Interviewer: What chemical problem does this site pose?

Designer: The target, a SprT-like domain-containing protein from Kurthia, presents leucines and tyrosines among lysines, acids and amides. A binder must cover greasy surface without stranding polar groups. All structures and outcomes here come from computation, not measurement.

Interviewer: The target sequence is: MKKWWSYLIVALIVMNERHFAKRFLRKHYNVDLTVPIYVSTKILREGSLGIFVMKNAYEPSYIAIDASLASSKNRQLFRRVLIHELIHYALFVQQLPFQDDSPLFHKEVIKHGSLLSGQVMIENGHFSLLDEAI

The starting antibody Fv is: VH: EVKLLESGGGLVQPGGSLKLSCAASGFTFSSYLMNWVRQAPGKGLEWIGEIFLDGSYTNYTPSLKDKFIISRDNAKNTLYLQMIKVRSEDTALYYCVRKDTNLLLLDSWGQGTLVTVSA VL: QAVVTQESALTTSPGETVTLTCRSSTGAVTFQHYANWVQEKPDHLFTGLIGGNFKRAPGVPARFSGSLIGDKAALTITGAQTEDEAIYFCALRYNGHWVFGGGTKLTVL

Here is the predicted structure of the unmutated complex.
Amino acid sequence: MKKWWSYLIVALIVMNERHFAKRFLRKHYNVDLTVPIYVSTKILREGSLGIFVMKNAYEPSYIAIDASLASSKNRQLFRRVLIHELIHYALFVQQLPFQDDSPLFHKEVIKHGSLLSGQVMIENGHFSLLDEAI
Amino acid sequence: EVKLLESGGGLVQPGGSLKLSCAASGFTFSSYLMNWVRQAPGKGLEWIGEIFLDGSYTNYTPSLKDKFIISRDNAKNTLYLQMIKVRSEDTALYYCVRKDTNLLLLDSWGQGTLVTVSA
Amino acid sequence: QAVVTQESALTTSPGETVTLTCRSSTGAVTFQHYANWVQEKPDHLFTGLIGGNFKRAPGVPARFSGSLIGDKAALTITGAQTEDEAIYFCALRYNGHWVFGGGTKLTVL
């Protein structure tokens, strides 16, 4: 039983994904990542796999991904959910339409091979993709 | 080292059309929001609009929305402004302008191209 | 709709501190207006100095600073120099649209 080892693995995953996030934002949007990326056990309970949180109408606060995705098994889904939140962040800091219902946001999600809200189903502890968002 | 070079200005009659170009170099053009701004003789600056990185989204000053079409060709590093049914008040220097997203700044400007609308 | 107002002209001397202001007709200038300060030198040479109310562009001298003072955006030049003689425009962002002020002609004598 190695609980501290699990924390180390999660920390390494988040550190690697933060490095990816910086490269992704610079390459595709020419923006700096100025907010932390967290893992949280509470996000799935709210019906989401990831969130982008604003401090107010003009300042970003953080990105969080559900802790259930922070494993070797779910690394590909973690990345896809992270890209979804990074697109929210990028459009927000560019002073552009950034909400889930924005046509610009939808187009950018598709362009970068990410997921729209409601495209992931959870069944018996497994994640699966839907062809269309519910 | 950022360079923006507008062209295509000149004399046009009222009701005519004109398409301006802006050649960009010294930066990754497809990574930047681009803008058009104009300055009529003896007047201040007027923001015309902006265009997203891949050209799929444009945003205009509301009163100018039906007068201009902004487009871009990222393969040619070129920004365009299509002017529609020009009027005498459209006489101005037209500037190509880059937006730096991290500074939230209209940071780099071209020298402008002059459009003169005259009968 | 929104009108952005600047002093039409200001005069200063080398070494002095001068502050240019930028007022919104809609009320107080806030962080959401993302004030820009742009310098125009002859002939039509425009350079962005300050964005997002406060952020100095690379290569812009440290004597230039942006702030929000009272209900206005402000550009302060601490220790003005003769090469700072120029026209200074501010721009405020309203619902995704930029609106420029009329510009302030700064004379340095």

Designer: Numbering is sequential along each chain. Binder residues carry HC or LC, for heavy or light chain; unmarked residues are the target's. The parent is the best design so far.

Interviewer: Take LC H33P + LC Y34S, in CDR-L1. The histidine has no steady contact; the tyrosine rests against Y58 and Q95. Would this design lose grip?

Designer: No, its predicted grip tightens, and it becomes the parent. The proline meets Y58, while the serine only grazes Q95. Proline may stiffen the loop while taking over the Y58 contact.

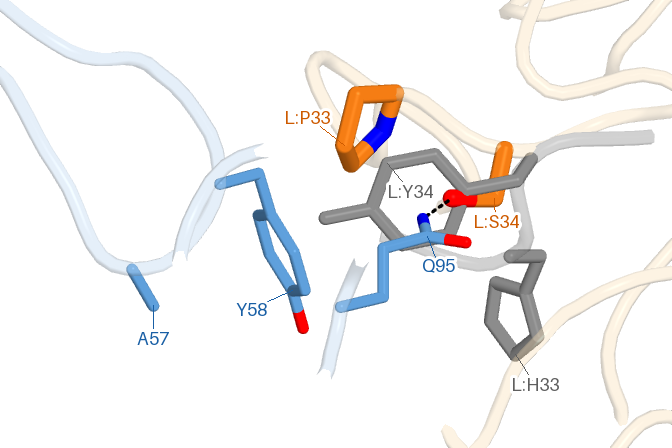
LC H33P + LC Y34S near A57, Y58 and Q95, with old side chains gray, new ones orange and target residues blue. Each close-up shows one of several predicted models, with close polar atoms joined by dashes; the description keeps to bonds found in a majority of the models.

Interviewer: Verdict on HC S31Q + HC S56D + HC T101Q + LC H97L? The serines touch N30 and hydrogen-bond to K107, respectively. The threonine contacts N30's backbone and Q94; the histidine, nothing steadily.

Designer: Beneficial, by prediction, and all four carry forward. HC Q31 hydrogen-bonds to the R26 and K27 backbone, HC D56 touches K107 without the hydrogen bond, and HC Q101 stays against Q94. Glutamine's reach may help, though no change is isolated.

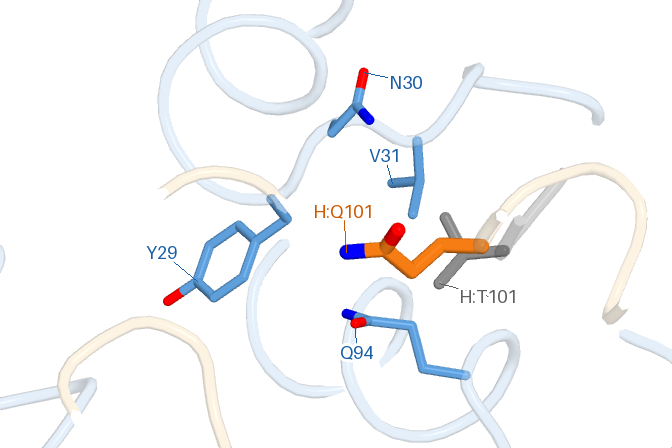
HC T101Q beside Y29, N30, V31 and Q94.

Interviewer: Would HC F52L + LC R93K improve the binder? The CDR-H2 phenylalanine nestles against Y29, L91, L96, L104 and E108; the CDR-L3 arginine bonds to Q95's backbone.

Designer: Probably not; it looks worse, so the parent stays. Lysine preserves that bond, but leucine reaches only L96 and L104, probably underfilling the patch.

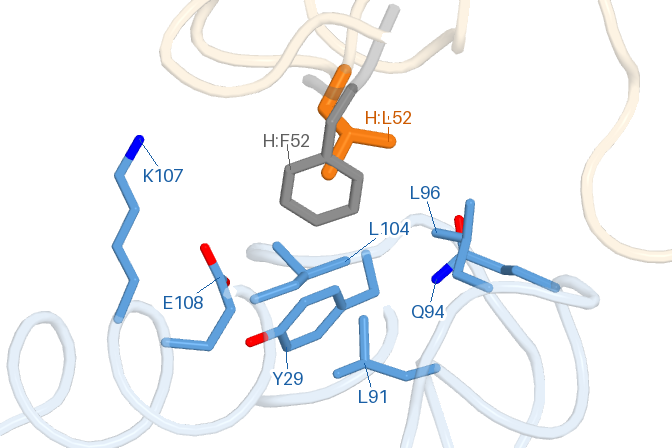
HC F52L among Y29, L91, L96 and L104.

Interviewer: Does HC F52E + HC L104Y damage the interface? That changes the same ring, plus a CDR-H3 leucine touching Q95.

Designer: Yes, binding likely suffers. The tyrosine spreads across Y58, V93 and Q95, but the glutamate hardly touches anything. A charge presumably suits this leucine-rich surface poorly.

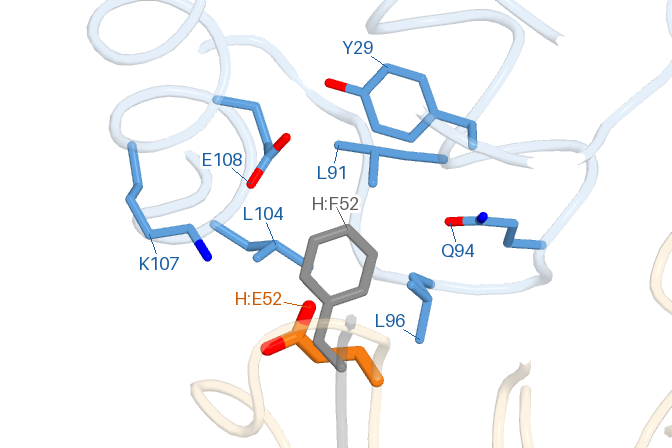
HC F52E near L96, L104 and K107.

Interviewer: Is HC D54T + LC R93K bad news? The aspartate forms a salt bridge with K111, close to the like-charged E108; the arginine holds Q95's backbone.

Designer: Yes, the prediction is worse. Threonine gives up the bridge, and this time lysine misses the backbone bond. Those losses may outweigh any relief from repulsion.

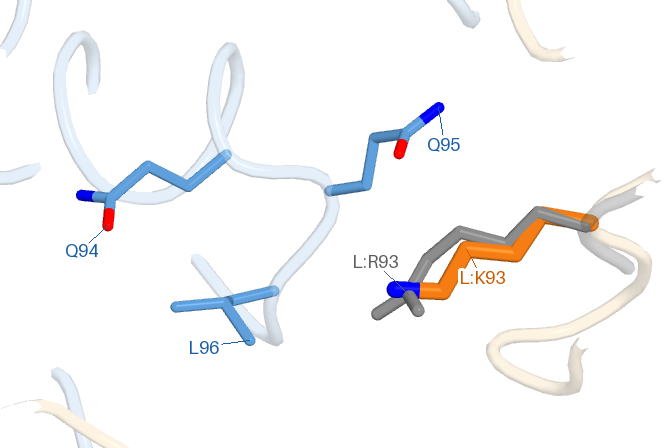
LC R93K beside Q94, Q95 and L96.

Interviewer: Would HC D54E + LC S34T loosen the grip? They replace that bridging aspartate and the serine grazing Q95.

Designer: Yes, the modelled grip loosens. Glutamate keeps the K111 bridge and threonine still grazes Q95, while HC N102 loses a bond to N30's backbone. The contacts offer no clear cause.

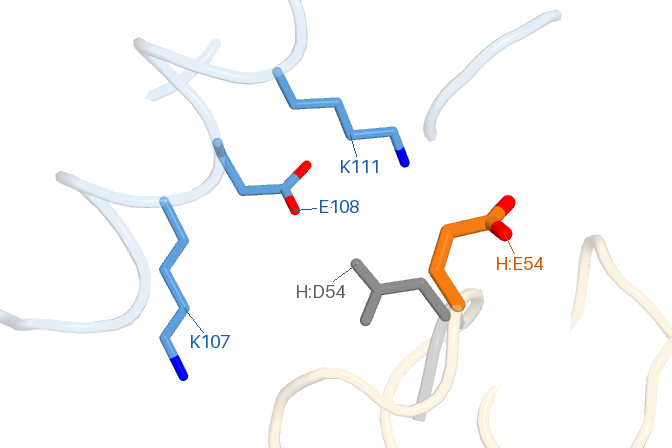
HC D54E near K107, E108 and K111.

Interviewer: Verdict on HC L33P + HC F52R? The CDR-H1 leucine lies against Q94 and L96, which the phenylalanine also touches.

Designer: Strongly detrimental in the prediction, with no reliable pose to read contacts from. Proline could distort the loop, and arginine brings charge to a greasy patch.

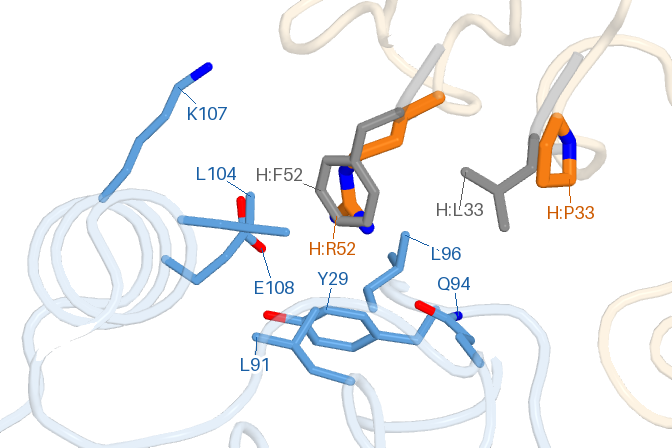
HC L33P + HC F52R, with Y29, L91, Q94 and L96.

Interviewer: Would HC L53R + LC P33Y be better? The leucine touches Y29, the proline Y58.

Designer: Probably not; it looks worse. Arginine adds hydrogen bonds to the K27 and H28 backbone, but tyrosine finds no steady partner and HC Q31 lets go of R26. The new bonds apparently cannot offset the costs.

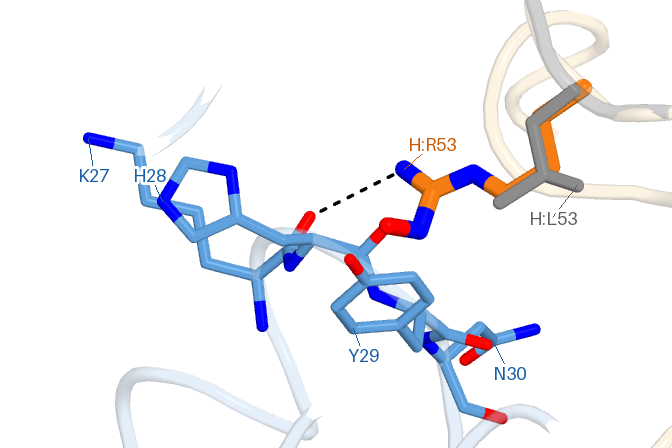
HC L53R beside K27, H28 and Y29.

Interviewer: Does HC L104I + LC T30P harm the interface? The leucine touches Q95; the threonine has no steady contact.

Designer: No, it likely benefits binding, and this is the new parent. Isoleucine only brushes V93 and Q94, and proline makes no steady contact. Elsewhere, HC K99 and the HC Q101 backbone gain hydrogen bonds to Q94 and HC Y57 gains L96, while some R26 and N30 contacts go. The benefit may be indirect, through loop shape.

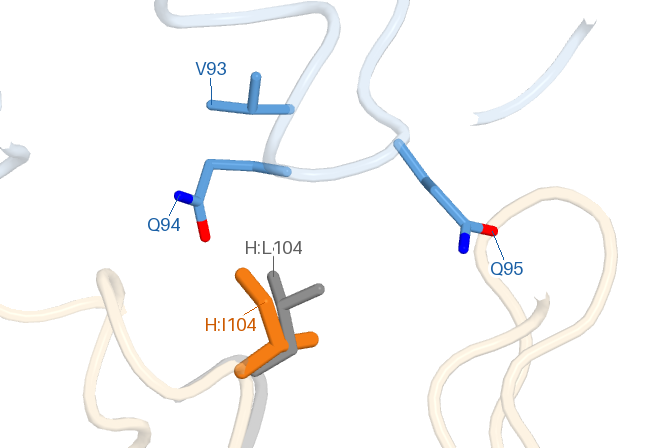
HC L104I near V93, Q94 and Q95.

Interviewer: Is HC L33M + HC Y57E + HC N102Y + LC Y94F bad news? In order, the old residues touch Q94 and L96; cover L96, P97 and L104; hydrogen-bond to D32; and graze Y58 and Q95.

Designer: Yes, it is predicted to be far worse, and its pose is uncertain. Putting an acid on hydrophobic surface and removing the amide that holds D32 are both plausible causes.

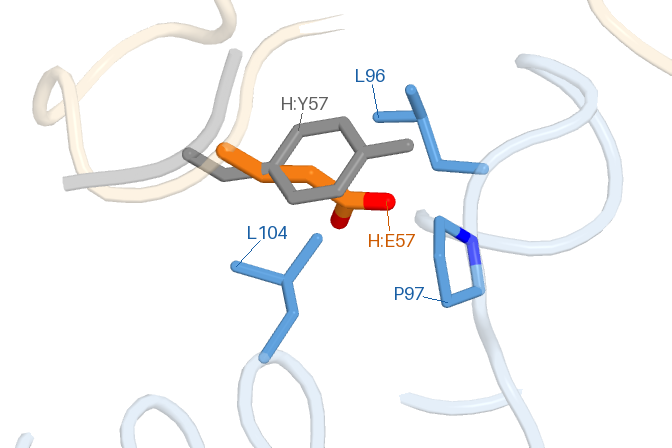
HC Y57E, laid onto the parent's pose, near L96, P97 and L104.

Interviewer: Would HC L33N + LC S34Y lose grip? The leucine covers Q94 and L96; the serine now has no steady contact.

Designer: Yes, the computed grip weakens. The restored tyrosine regains Y58 and Q95, but asparagine loses L96 and only skims Q94. A polar amide probably replaces leucine's packing poorly.

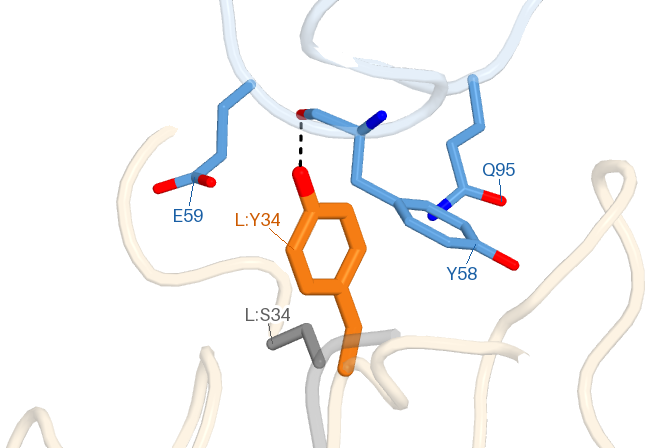
LC S34Y beside Y58, E59 and Q95.

Interviewer: Verdict on HC Y32G + HC F52V + HC Y57L + LC G96R? The first grazes N30, the next two share L96 and L104, and the glycine's backbone bonds to Q95.

Designer: Predicted to be strongly detrimental, without a dependable pose. Losing both rings may uncover the hydrophobic patch, though the glycine changes could also upset the loops.

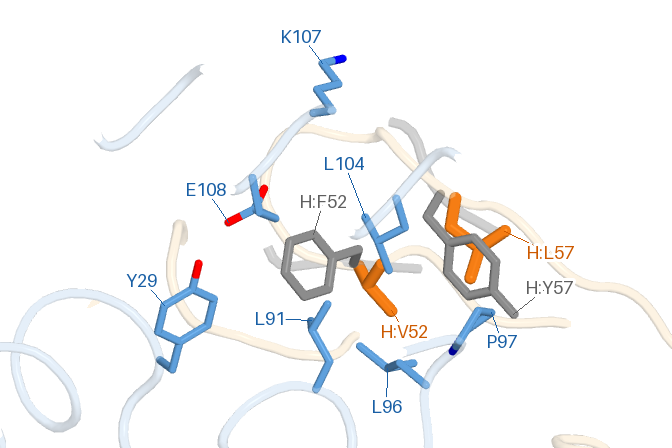
HC F52V + HC Y57L, with Y29, L96, P97 and L104.

Interviewer: Would HC F52L + LC S34Y make it better? The ring spans Y29 to the leucine patch, while the serine sits free.

Designer: Probably not; it looks far worse. Tyrosine again finds Y58 and Q95, but leucine drops Y29, L91 and E108, and both HC L33 and HC Y57 lose L96. The ring may support its neighbours' packing.

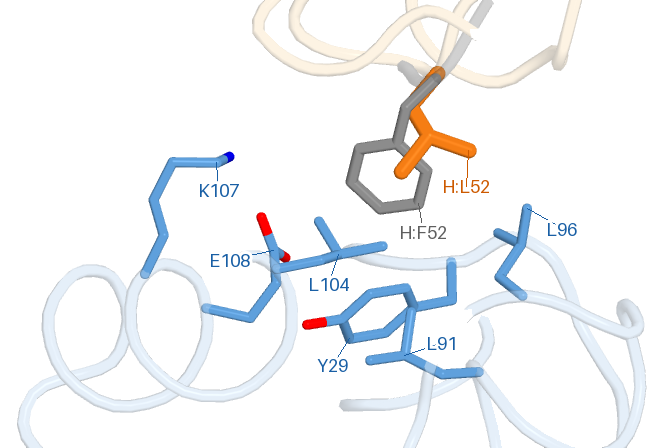
HC F52L amid Y29, L91, L96 and L104.

Interviewer: Does HC F52L + HC K99H + HC Q101T + LC Q32R hurt? Besides the ring, these replace two residues hydrogen-bonded to Q94 and a glutamine against E59.

Designer: Yes, binding likely suffers badly. Leucine again covers less, histidine and threonine lose the Q94 bonds, and arginine shifts to Y58. Packing and polar losses probably compound.

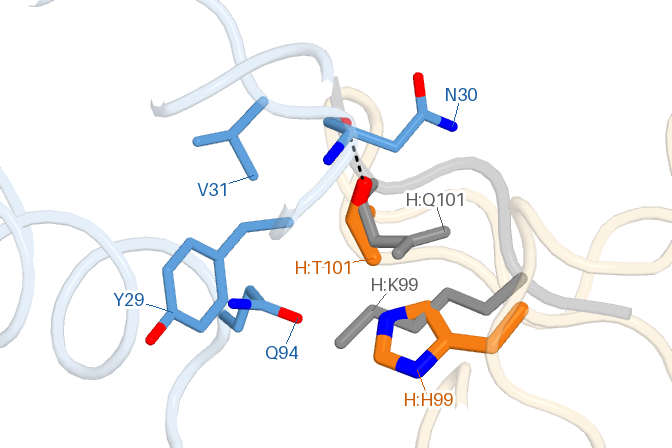
HC K99H + HC Q101T near Y29, N30 and Q94.

Interviewer: Is HC L33N + HC T58I bad news? The leucine meets Q94 and L96; the threonine has no steady partner.

Designer: Yes, predicted binding falls. Isoleucine finds no partner either, asparagine again loses L96, and HC F52 slips off Y29 and L91. That suggests the leucine helps seat the ring.

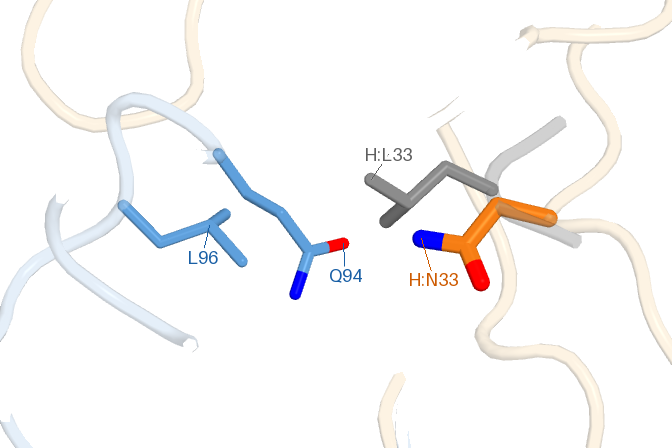
HC L33N beside Q94 and L96.

Interviewer: Would HC L33M + HC F52Y + HC D54Y + LC Q32Y lose grip? The first two share L96, the aspartate now bridges to K107, and the glutamine touches E59.

Designer: Yes, the predicted grip loosens greatly. Methionine keeps L96, HC Y52 hydrogen-bonds to Q94, and LC Y32 to Y58's backbone. But the salt bridge goes, as does HC K99's bond to Q94. The added hydroxyl may compete there, though the causes cannot be separated.

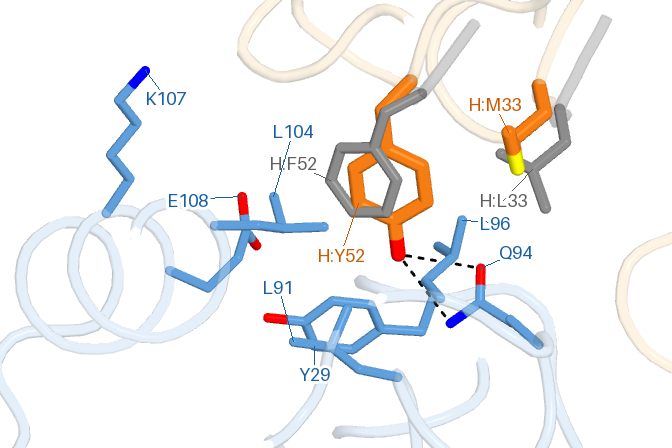
HC L33M + HC F52Y near Y29, Q94 and L96.

Interviewer: Verdict on HC Q31S + HC F52L + LC F31Y + LC W98S? The glutamine bonds to K27's backbone, the HC ring fills its patch, LC F31 grazes E59, and the tryptophan has no steady contact.

Designer: Strongly detrimental, as modelled. Serine contacts N30 instead, neither LC replacement makes steady contact, and leucine keeps only L96 and L104. HC Y57 loses L96 and P97, again suggesting a loosened hydrophobic cluster.

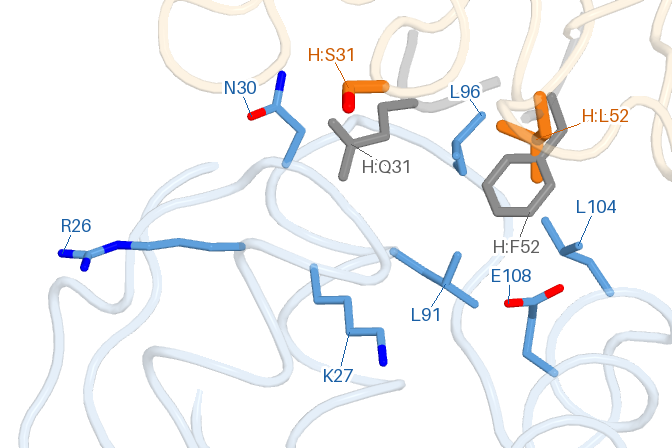
HC Q31S + HC F52L, with K27, N30, L96 and L104.

Interviewer: Which design comes out best?

Designer: The one carrying HC S31Q + HC S56D + HC T101Q + HC L104I + LC T30P + LC H33P + LC Y34S + LC H97L. It is predicted to be far better than the start, with a confidently modelled interface.

Its sequence is: VH: EVKLLESGGGLVQPGGSLKLSCAASGFTFSQYLMNWVRQAPGKGLEWIGEIFLDGDYTNYTPSLKDKFIISRDNAKNTLYLQMIKVRSEDTALYYCVRKDQNLILLDSWGQGTLVTVSA VL: QAVVTQESALTTSPGETVTLTCRSSTGAVPFQPSANWVQEKPDHLFTGLIGGNFKRAPGVPARFSGSLIGDKAALTITGAQTEDEAIYFCALRYNGLWVFGGGTKLTVL

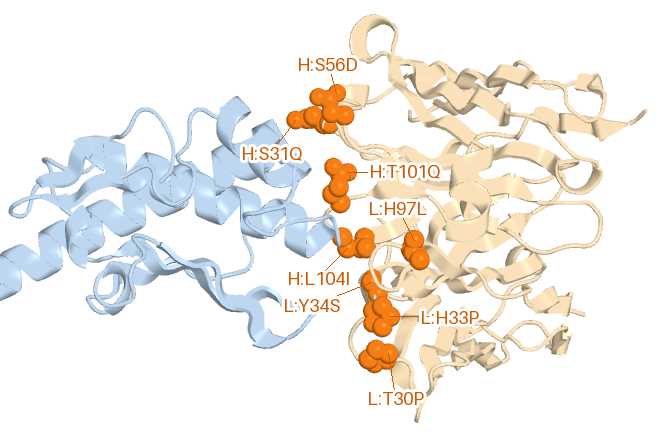
The final complex, target pale blue and binder pale orange, with changed side chains as orange spheres.

Interviewer: What does this target want from a binder?

Designer: The predictions favor a hydrophobic core: phenylalanine at HC 52 spanning Y29, L91, L96 and L104, flanked by leucines at HC 33 and HC 53 and tyrosine at HC 57. Around it, they favor aspartate at HC 54 for the target's lysines, and hydrogen-bonding side chains: HC Q31 for K27's backbone, HC K99 and LC R93 for Q94, HC Q101 for Y29's backbone, and HC N102 for D32. CDR-L3 backbone holds Q95.

Changes always come in groups, so individual credit remains an inference. Still, the predictions argue against shrinking or charging the core, making HC 33 polar, or giving up established contacts for extra ones at the rim.